Engineer: How does a nanobody grip a surface that mixes oily side chains with charged ones? The target is a MarR family transcriptional regulator from Halobacteria.

Target: MTRKYTQRDYVHMSVMRVRDWEFDARDIQTVIADDYDTEVSYETIRGALKTLREEGLLELTDDGNHYKRNF

Starting nanobody: EVQLVESGGGLVQAGGFLRLSCELRGSTLDDGNMAWFRQAPGKEREFVAGMVVYPYYAEFVKGRFTISRDNAKSTVYLQMSSLKPEDTAIYFCARSDSGGLYVRPEYFDYWGRGTQVTVSS

Folding the sequences together gives this model.
């Protein structure tokens, strides 16, 4: 039986899979589409990434435009 | 039915170490996120460490604690070192059926009863 994931789950799983050291919401959207064959809106992704940063799991890069994992 | 059983707590002097265990019964570890939380008297339950594919840690414990798992035993461990009196708390094992990187208690579906860790100065 295939497990049903939430949109937030797809974002989190994609953050773990993205190959680039620094990434943005569009990179995550691409991973979701390519690896999970589903679509999550840019705004949902952006909000989830902001929450992960607020929780200390992501850091913004010096240019303020990309994230990197703090794990 | 899913059940989490913690063990390994106890009394230890500052600078010491402990290894906590959490056995998952009624499911397999591969199904979700396993995490450790702690609660000191008068405080809210707070995230310590979690593991899905990779471990992730709260800022305050990074470098001192290591989460790991043994799939064959359906068990997750928390190796604690360089213990401080402020680490004194009840430590809870938790599981989410999700694969996300969650740190808030409301995202975890199953909880153990906890194991007491007391660090004397």
């Amino acid at each position: 039986m295939t497990r049903k994931y939430t949109q937030r789950d797809y974002v989190h799983m994609s953050v773990m899979r993205v190959r680039d050291w620094e990434f943005d919401a569009r990179d995550i959207q691409t991973v979701i589409a390519d690896d999970y064959d589903t679509e999550v809106s840019y705004e949902t992704i952006r909000g989830a990434l902001k929450t992960l940063r607020e929780e200390g799991l992501l850091e913004l890069t010096d240019d303020g435009n990309h994230y990197k994992r703090n794990f | 039915e899913v059940q989490l059983v913690e063990s390994g707590g106890g009394l230890v002097q500052a600078g010491g170490f402990l290894r906590l265990s959490c056995e998952l019964r009624g499911s397999t570890l591969d199904d979700g996120n396993m995490a450790w939380f702690r609660q000191a008297p008068g405080k809210e339950r707070e995230f310590v460490a979690g593991m899905v594919v990779y471990p992730y840690y709260a800022e305050f414990v990074k470098g001192r604690f290591t989460i790991s798992r043994d799939n064959a035993k359906s068990t997750v461990y928390l190796q604690m070192s360089s213990l401080k009196p402020e680490d004194t708390a009840i430590y809870f094992c938790a599981r989410s059926d999700s694969g996300g990187l969650y740190v808030r208690p409301e995202y975890f579906d199953y909880w153990g009863r906890g194991t007491q860790v007391t660090v004397s100065s």

Analyst: It has to cover the oily groups without leaving buried charges unpartnered. Every structure and outcome here is a prediction, not a measurement. Numbering is sequential along each chain, and residues are the nanobody's unless I assign them to the target. Each step modifies the best design so far.

Engineer: What is the expected effect of tyrosine in place of Ser98, in the CDR3 loop?

Analyst: Diminished binding. Serine hydrogen-bonds to target Asp9, whereas the variant has no reliable pose. The large ring may fit awkwardly.

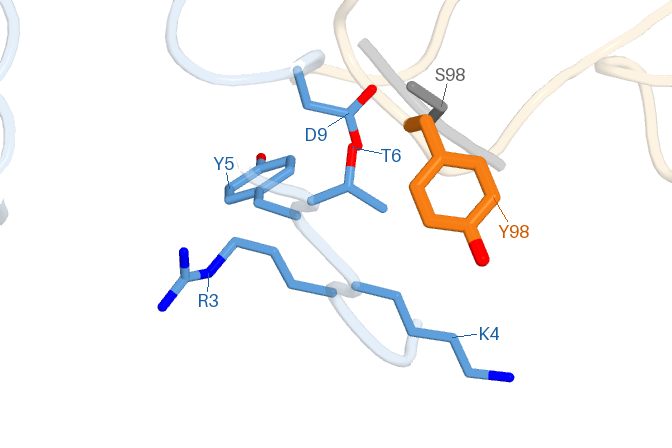
Tyrosine in place of Ser98 near target Tyr5 and Asp9, with the old side chain gray, the new orange and target residues blue. Throughout, dashed lines are the polar contacts of just the one model drawn; the text goes by what most predictions agree on, which may be fewer bonds.

Engineer: Would tryptophan in place of Ser98 and asparagine in place of Leu101 make the binder better?

Analyst: Probably not; it looks worse. Leu101 lies against target Met16 and Phe71, an oily patch that polar asparagine should suit poorly. The variant's placement is uncertain, and either substitution could be responsible.

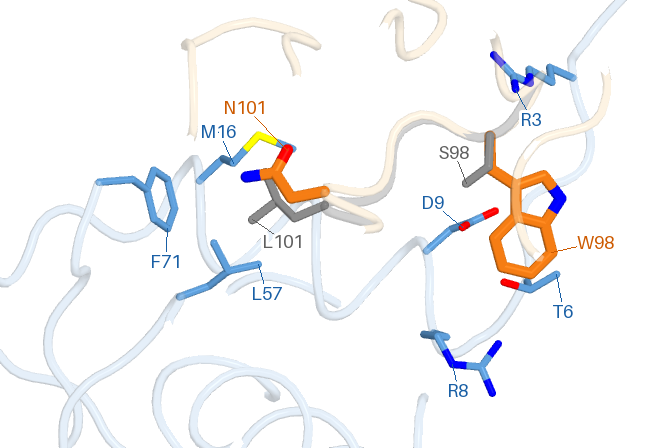
Trp98 and Asn101 overlaid on the earlier pose, near target Asp9, Met16 and Phe71.

Engineer: Do serine in place of Asn33, in CDR1, and phenylalanine in place of Tyr56, in CDR2, help or harm?

Analyst: They harm predicted binding. Asn33 has no stable contact, while Tyr56 rests on target Leu57 and Phe71. Phenylalanine keeps the ring, yet no clear pose emerges; the contacts don't explain why.

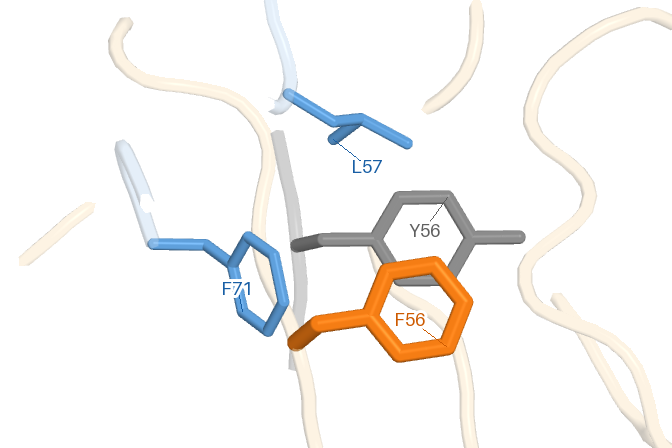
Phenylalanine in place of Tyr56, near target Leu57 and Phe71.

Engineer: Classify binding with leucine in place of Ser98 and alanine in place of Val103.

Analyst: Increased in the prediction, so both carry forward. Leu98 trades serine's hydrogen bond for packing against target Tyr5, Asp9 and Met13. Ala103 meets target Leu57, where valine met target Glu55. The pose shifts: Tyr54 reaches target Phe71, Leu101 gains target Leu52 and a backbone-to-backbone hydrogen bond with target His12, and Tyr107 leaves target Arg8. Better nonpolar burial is a plausible cause, though neither substitution is isolated.

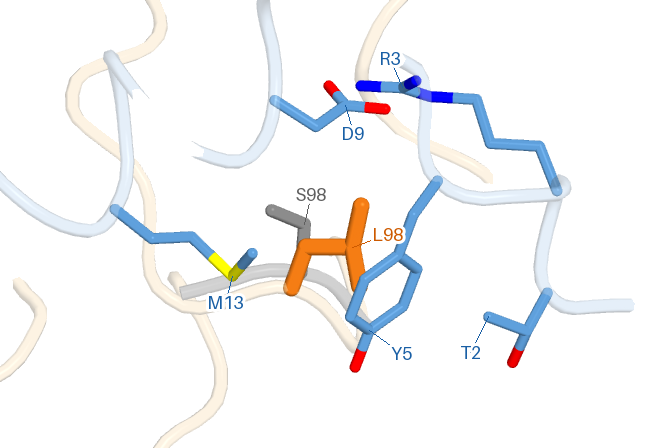
Leucine in place of Ser98 near target Tyr5, Asp9 and Met13, with the old binder overlaid on the new pose.

Engineer: With histidine in place of Asp109 and phenylalanine in place of Tyr110, would binding suffer?

Analyst: Yes, predicted binding suffers badly. Both original CDR3 residues only graze the target's N-terminus, and the variant has no dependable pose. Losing negative charge near target Arg3 may matter, but such light contacts hardly explain the drop.

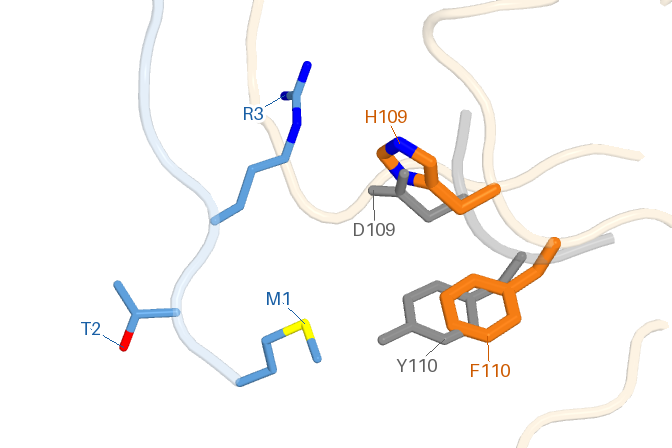
The His109 and Phe110 substitutions, near target Met1, Thr2 and Arg3.

Engineer: What should I expect from methionine in place of Tyr56 and phenylalanine in place of Tyr107?

Analyst: Greatly diminished binding is predicted. A flexible chain replaces the ring on target Leu57 and Phe71, and Tyr107, now against target Arg3, loses its hydroxyl. Either might account for the unsettled pose.

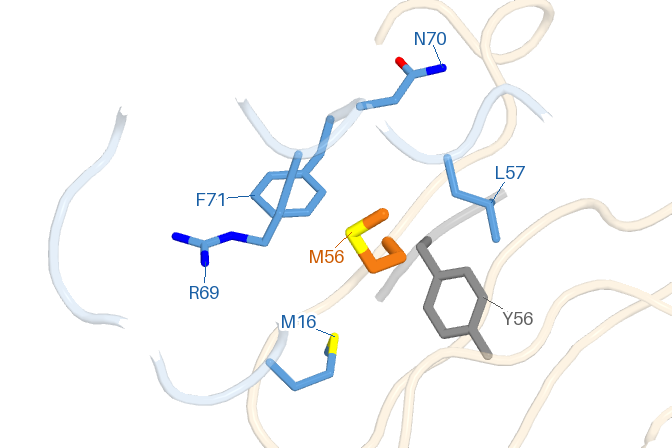
Methionine in place of Tyr56, near target Leu57 and Phe71.

Engineer: Would phenylalanine in place of Val53 and proline in place of Gly99 be better?

Analyst: Probably, yes, by a wide margin, and both are kept. Val53, in CDR2, has no lasting contact, but Phe53 reaches target Met16. Gly99 only brushes target Met13 and Met16, whereas Pro99 sits against the former. Methionine makes a good partner for nonpolar rings, and proline may also stiffen CDR3.

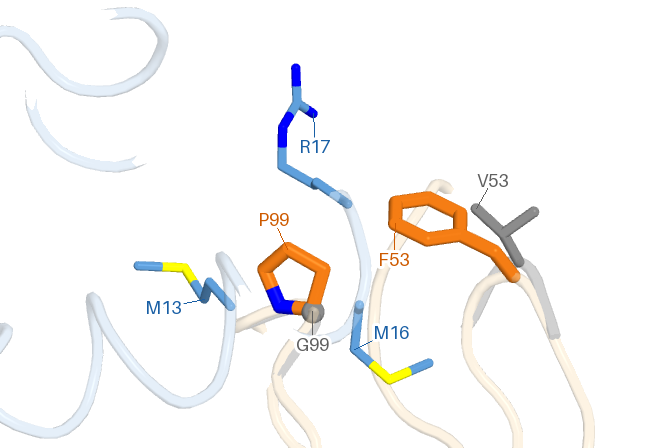
The Phe53 and Pro99 substitutions, near target Met13, Met16 and Arg17.

Engineer: Tell me plainly whether arginine in place of Tyr56 and threonine in place of Leu98 help or harm.

Analyst: They severely harm modelled binding. Arginine brings charge to the position facing target Leu57 and Phe71, while shorter threonine may lose leucine's reach to target Tyr5 and Asp9. No trustworthy pose confirms either explanation.

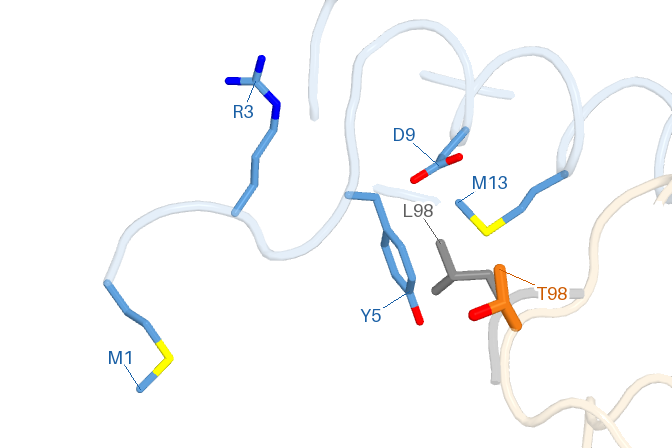
Threonine in place of Leu98, near target Tyr5, Asp9 and Met13.

Engineer: How would you classify binding with tryptophan in place of Tyr56 and alanine in place of Leu101?

Analyst: Sharply decreased, as computed. Leu101 nestles among target Met16, Leu52, Leu57 and Phe71, a space alanine probably cannot fill. Tryptophan may also fit tyrosine's site poorly, though the pose is unresolved.

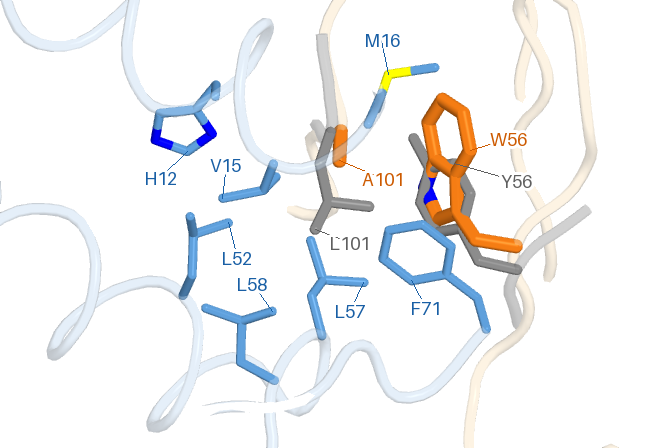
The Trp56 and Ala101 substitutions, near target Met16, Leu52, Leu57 and Phe71.

Engineer: Would binding suffer with valine in place of Tyr56 and leucine in place of Gly100?

Analyst: Yes, a heavy loss is expected, with no convincing pose. Valine offers target Leu57 and Phe71 less surface. Gly100 skims target His12, Met13 and Met16, so leucine might crowd that helix.

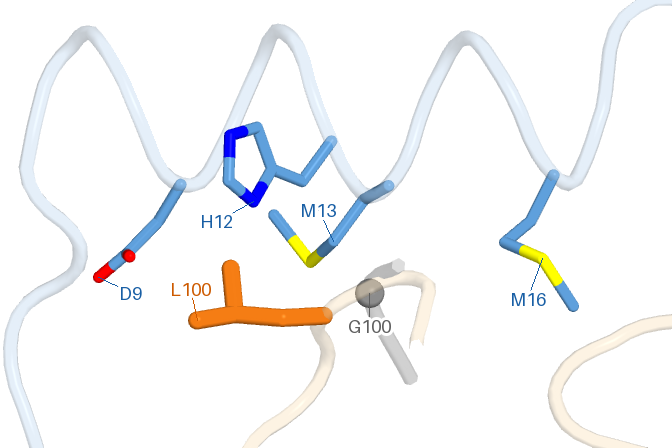
Leucine in place of Gly100, near target His12, Met13 and Met16.

Engineer: What is the expected effect of asparagine in place of Tyr102 and isoleucine in place of Ala103?

Analyst: Much weaker predicted binding. Tyr102 hydrogen-bonds to target Asp9 and leans on target His12; asparagine is probably too short to do both. Isoleucine may crowd alanine's spot on target Leu57. The variant cannot be placed reliably.

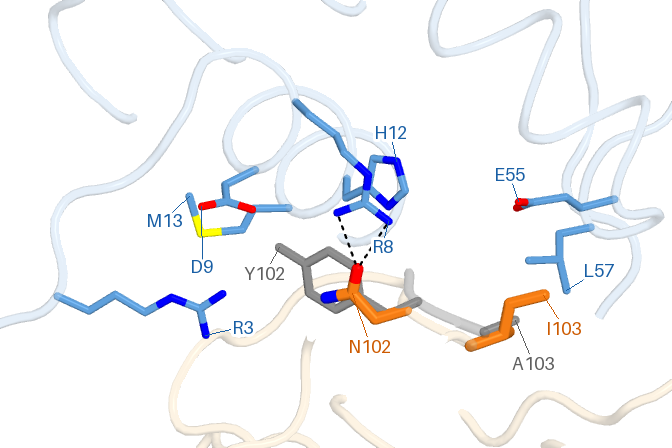
The Asn102 and Ile103 substitutions, near target Asp9, His12 and Leu57.

Engineer: Would aspartate in place of Phe53 and glutamine in place of Asp109 improve the binder?

Analyst: Probably not; it looks far worse. Asp53 loses the ring's contact with target Met16, an unlikely partner for a carboxylate. Position 109 gives up its charge and moves from target Thr2 to target Arg3. Both may contribute.

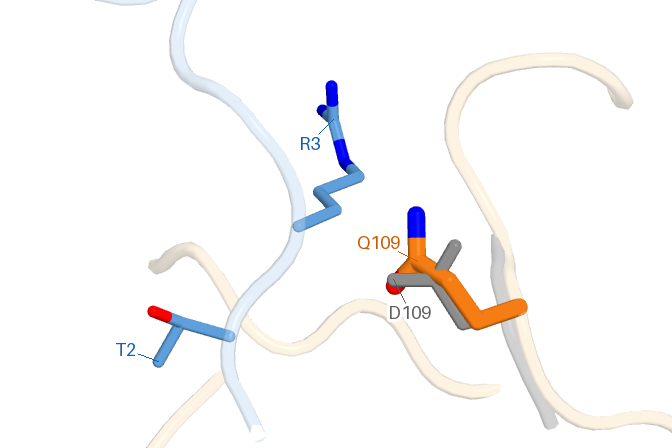
Glutamine in place of Asp109, near target Thr2 and Arg3.

Engineer: Do leucine in place of Pro99 and tyrosine in place of Leu101 help or harm?

Analyst: They are predicted to do great harm, leaving the pose in doubt. Leucine removes proline's constraint beside target Met13, and tyrosine may be too long and polar for Leu101's oily pocket.

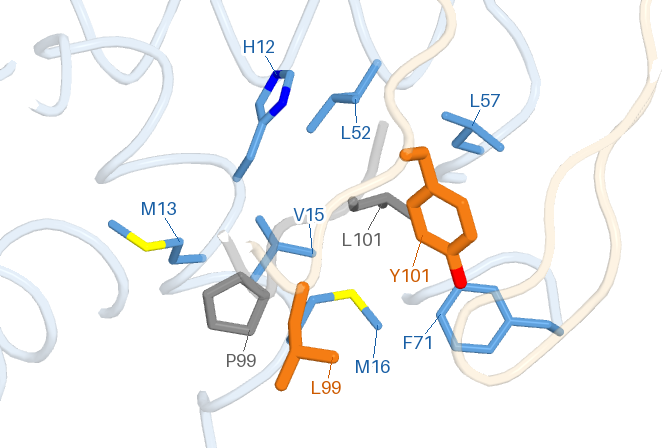
The Leu99 and Tyr101 substitutions, near target Met13, Met16 and Leu52.

Engineer: Classify binding with arginine in place of Tyr102 and tyrosine in place of Arg104.

Analyst: Greatly decreased in the prediction, with no settled pose. Tyrosine cannot reproduce Arg104's salt bridge to target Glu55. Arg102 could in principle pair with target Asp9, but lacks the ring that lies on target His12.

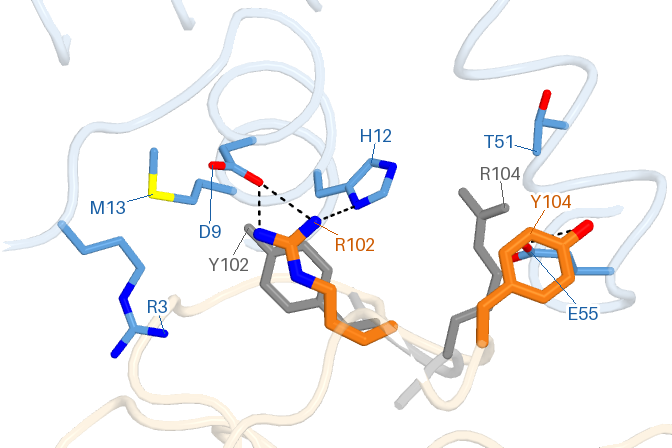
The Arg102 and Tyr104 substitutions, near target Asp9, His12 and Glu55.

Engineer: With glutamine in place of Gly100 and glutamine in place of Glu106, would binding suffer?

Analyst: Yes, computed binding falls steeply. Gln100 meets target Arg8 and His12 and hydrogen-bonds to target Asp9, while position 106 loses a faint touch on target Arg3. The pose shifts, giving Asp31 a salt bridge to target Arg3 and a hydrogen bond to target Tyr5. However, Tyr54 leaves target Phe71, and Leu98 leaves target Tyr5 and Asp9. The new polar contacts apparently cannot repay that lost packing.

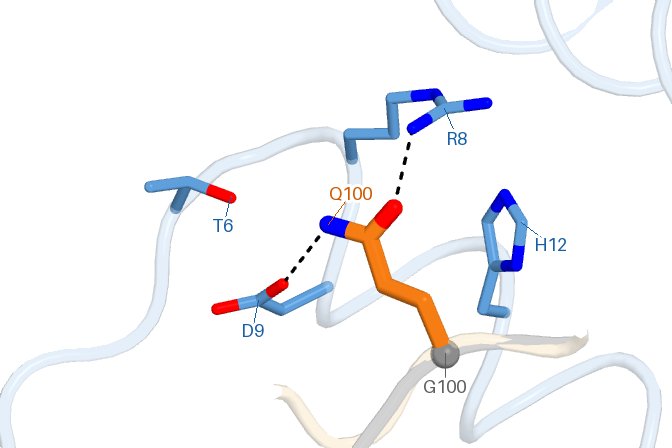
Glutamine in place of Gly100 near target Arg8, Asp9 and His12, with the old binder overlaid on the new pose.

Engineer: What do you expect from histidine in place of Phe53 and phenylalanine in place of Leu98?

Analyst: I expect diminished binding. Phe98 keeps leucine's partners and adds target Thr2, Arg3 and Lys4, but the more polar His53 loses target Met16. That loss may outweigh the wider coverage.

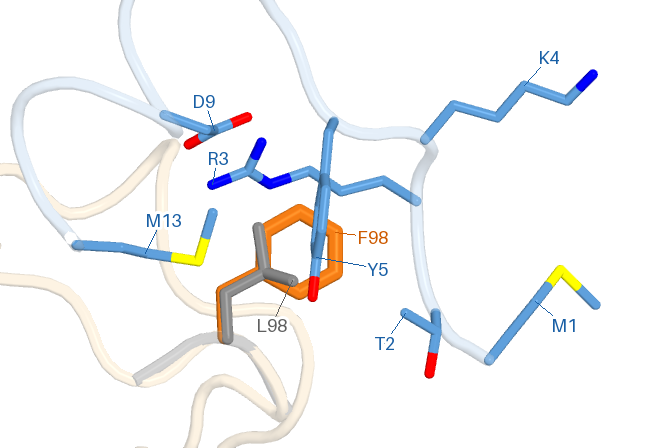
Phenylalanine in place of Leu98, near target Arg3, Tyr5 and Asp9.

Engineer: Would isoleucine in place of Pro99 and aspartate in place of Tyr107 be better?

Analyst: Probably not; it looks worse. Asp107 replaces glancing contacts with a salt bridge to target Arg8, which Arg104 also meets, and Tyr102 gains a hydrogen bond to target Asp9's backbone. But Ile99 only grazes target Met13, Val52 and Phe53 leave target Met16, and Leu101 leaves target Leu52. Again, nonpolar packing seems to matter more.

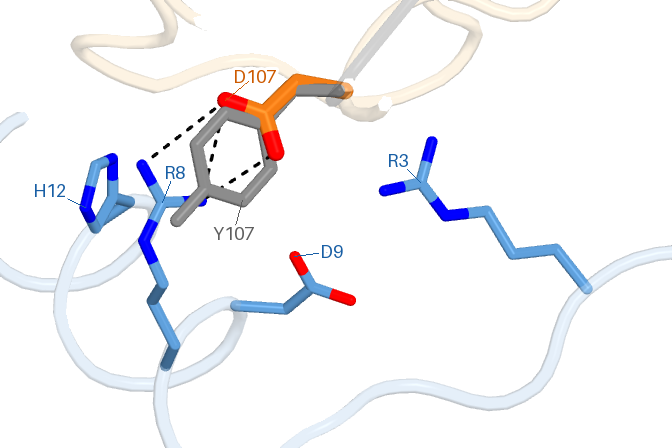
Aspartate in place of Tyr107, near target Arg3 and Arg8.

Engineer: Does leucine in place of Phe53 help or harm?

Analyst: It harms predicted binding. Leucine fails to hold target Met16. This lone substitution suggests that oiliness is insufficient here without the ring's reach or flat face.

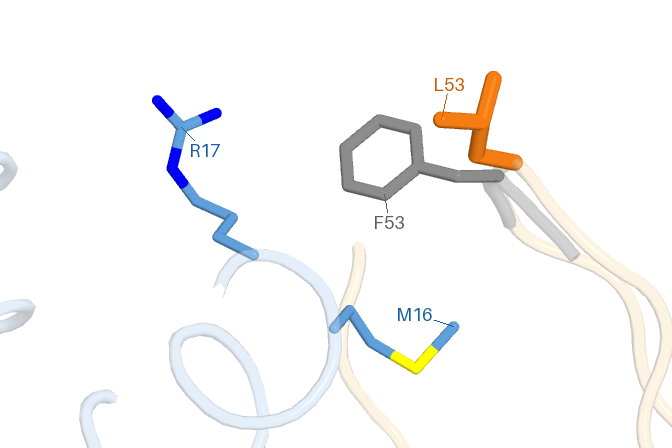
Leucine in place of Phe53, near target Met16 and Arg17.

Engineer: Classify binding with serine in place of Thr28, in CDR1.

Analyst: Increased, as modelled, so it stays. Neither residue makes a stable target contact. Tyr107 gains a backbone hydrogen bond to target Arg3, but the contacts don't explain how removing a methyl group brings that about.

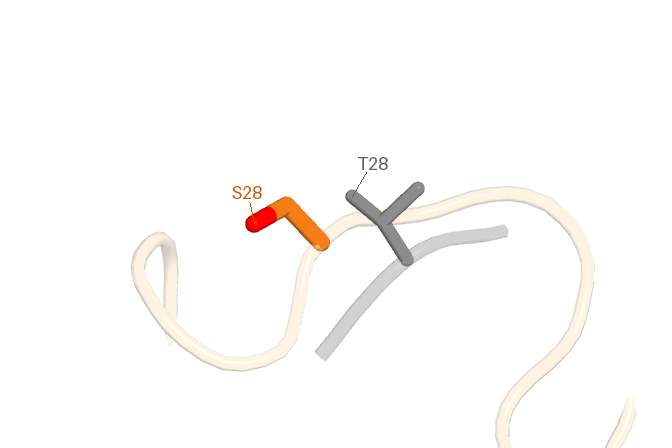
Serine in place of Thr28, with no target residue close enough to draw.

Engineer: Which design is best overall?

Analyst: The one carrying Ser28, Phe53, Leu98, Pro99 and Ala103. Its interface is confidently modelled, and it is predicted to bind far better than the start.

Final nanobody: EVQLVESGGGLVQAGGFLRLSCELRGSSLDDGNMAWFRQAPGKEREFVAGMVFYPYYAEFVKGRFTISRDNAKSTVYLQMSSLKPEDTAIYFCARSDLPGLYARPEYFDYWGRGTQVTVSS

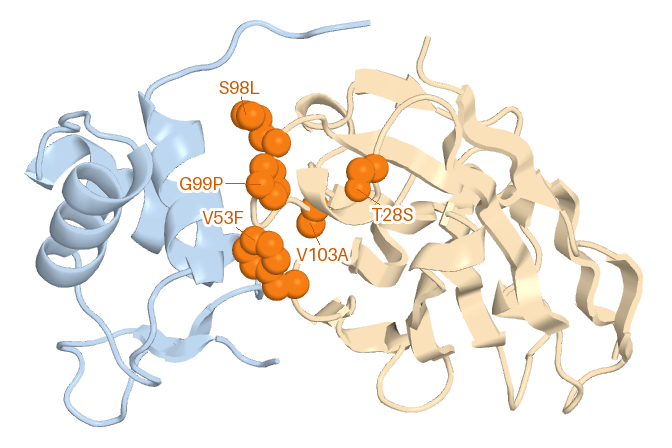
The final complex, with the target pale blue, the binder pale orange and substituted side chains as orange spheres.

Engineer: What does this target want from a binder?

Analyst: The predictions favor a closely fitted nonpolar core. Leucine at 101 sits among target Met16, Leu52, Leu57, Leu58 and Phe71, with its backbone bonded to target His12. Leu98 and Pro99 cover target Met13, and small Ala103 meets target Leu57. In CDR2, Val52 and aromatic Phe53 cover target Met16, while Tyr54 and Tyr56 lie on target Phe71.

Around that core, they favor Tyr102 hydrogen-bonding to target Asp9, positive Arg104 opposite target Glu55, and Tyr107 and Asp109 beside target Arg3. They disfavor aromatic rings at 98, polar residues at 53, enlarging Gly100, and replacing Tyr56 or Leu101, although most of that evidence comes from paired substitutions. They also argue against adding salt bridges at the expense of nonpolar packing.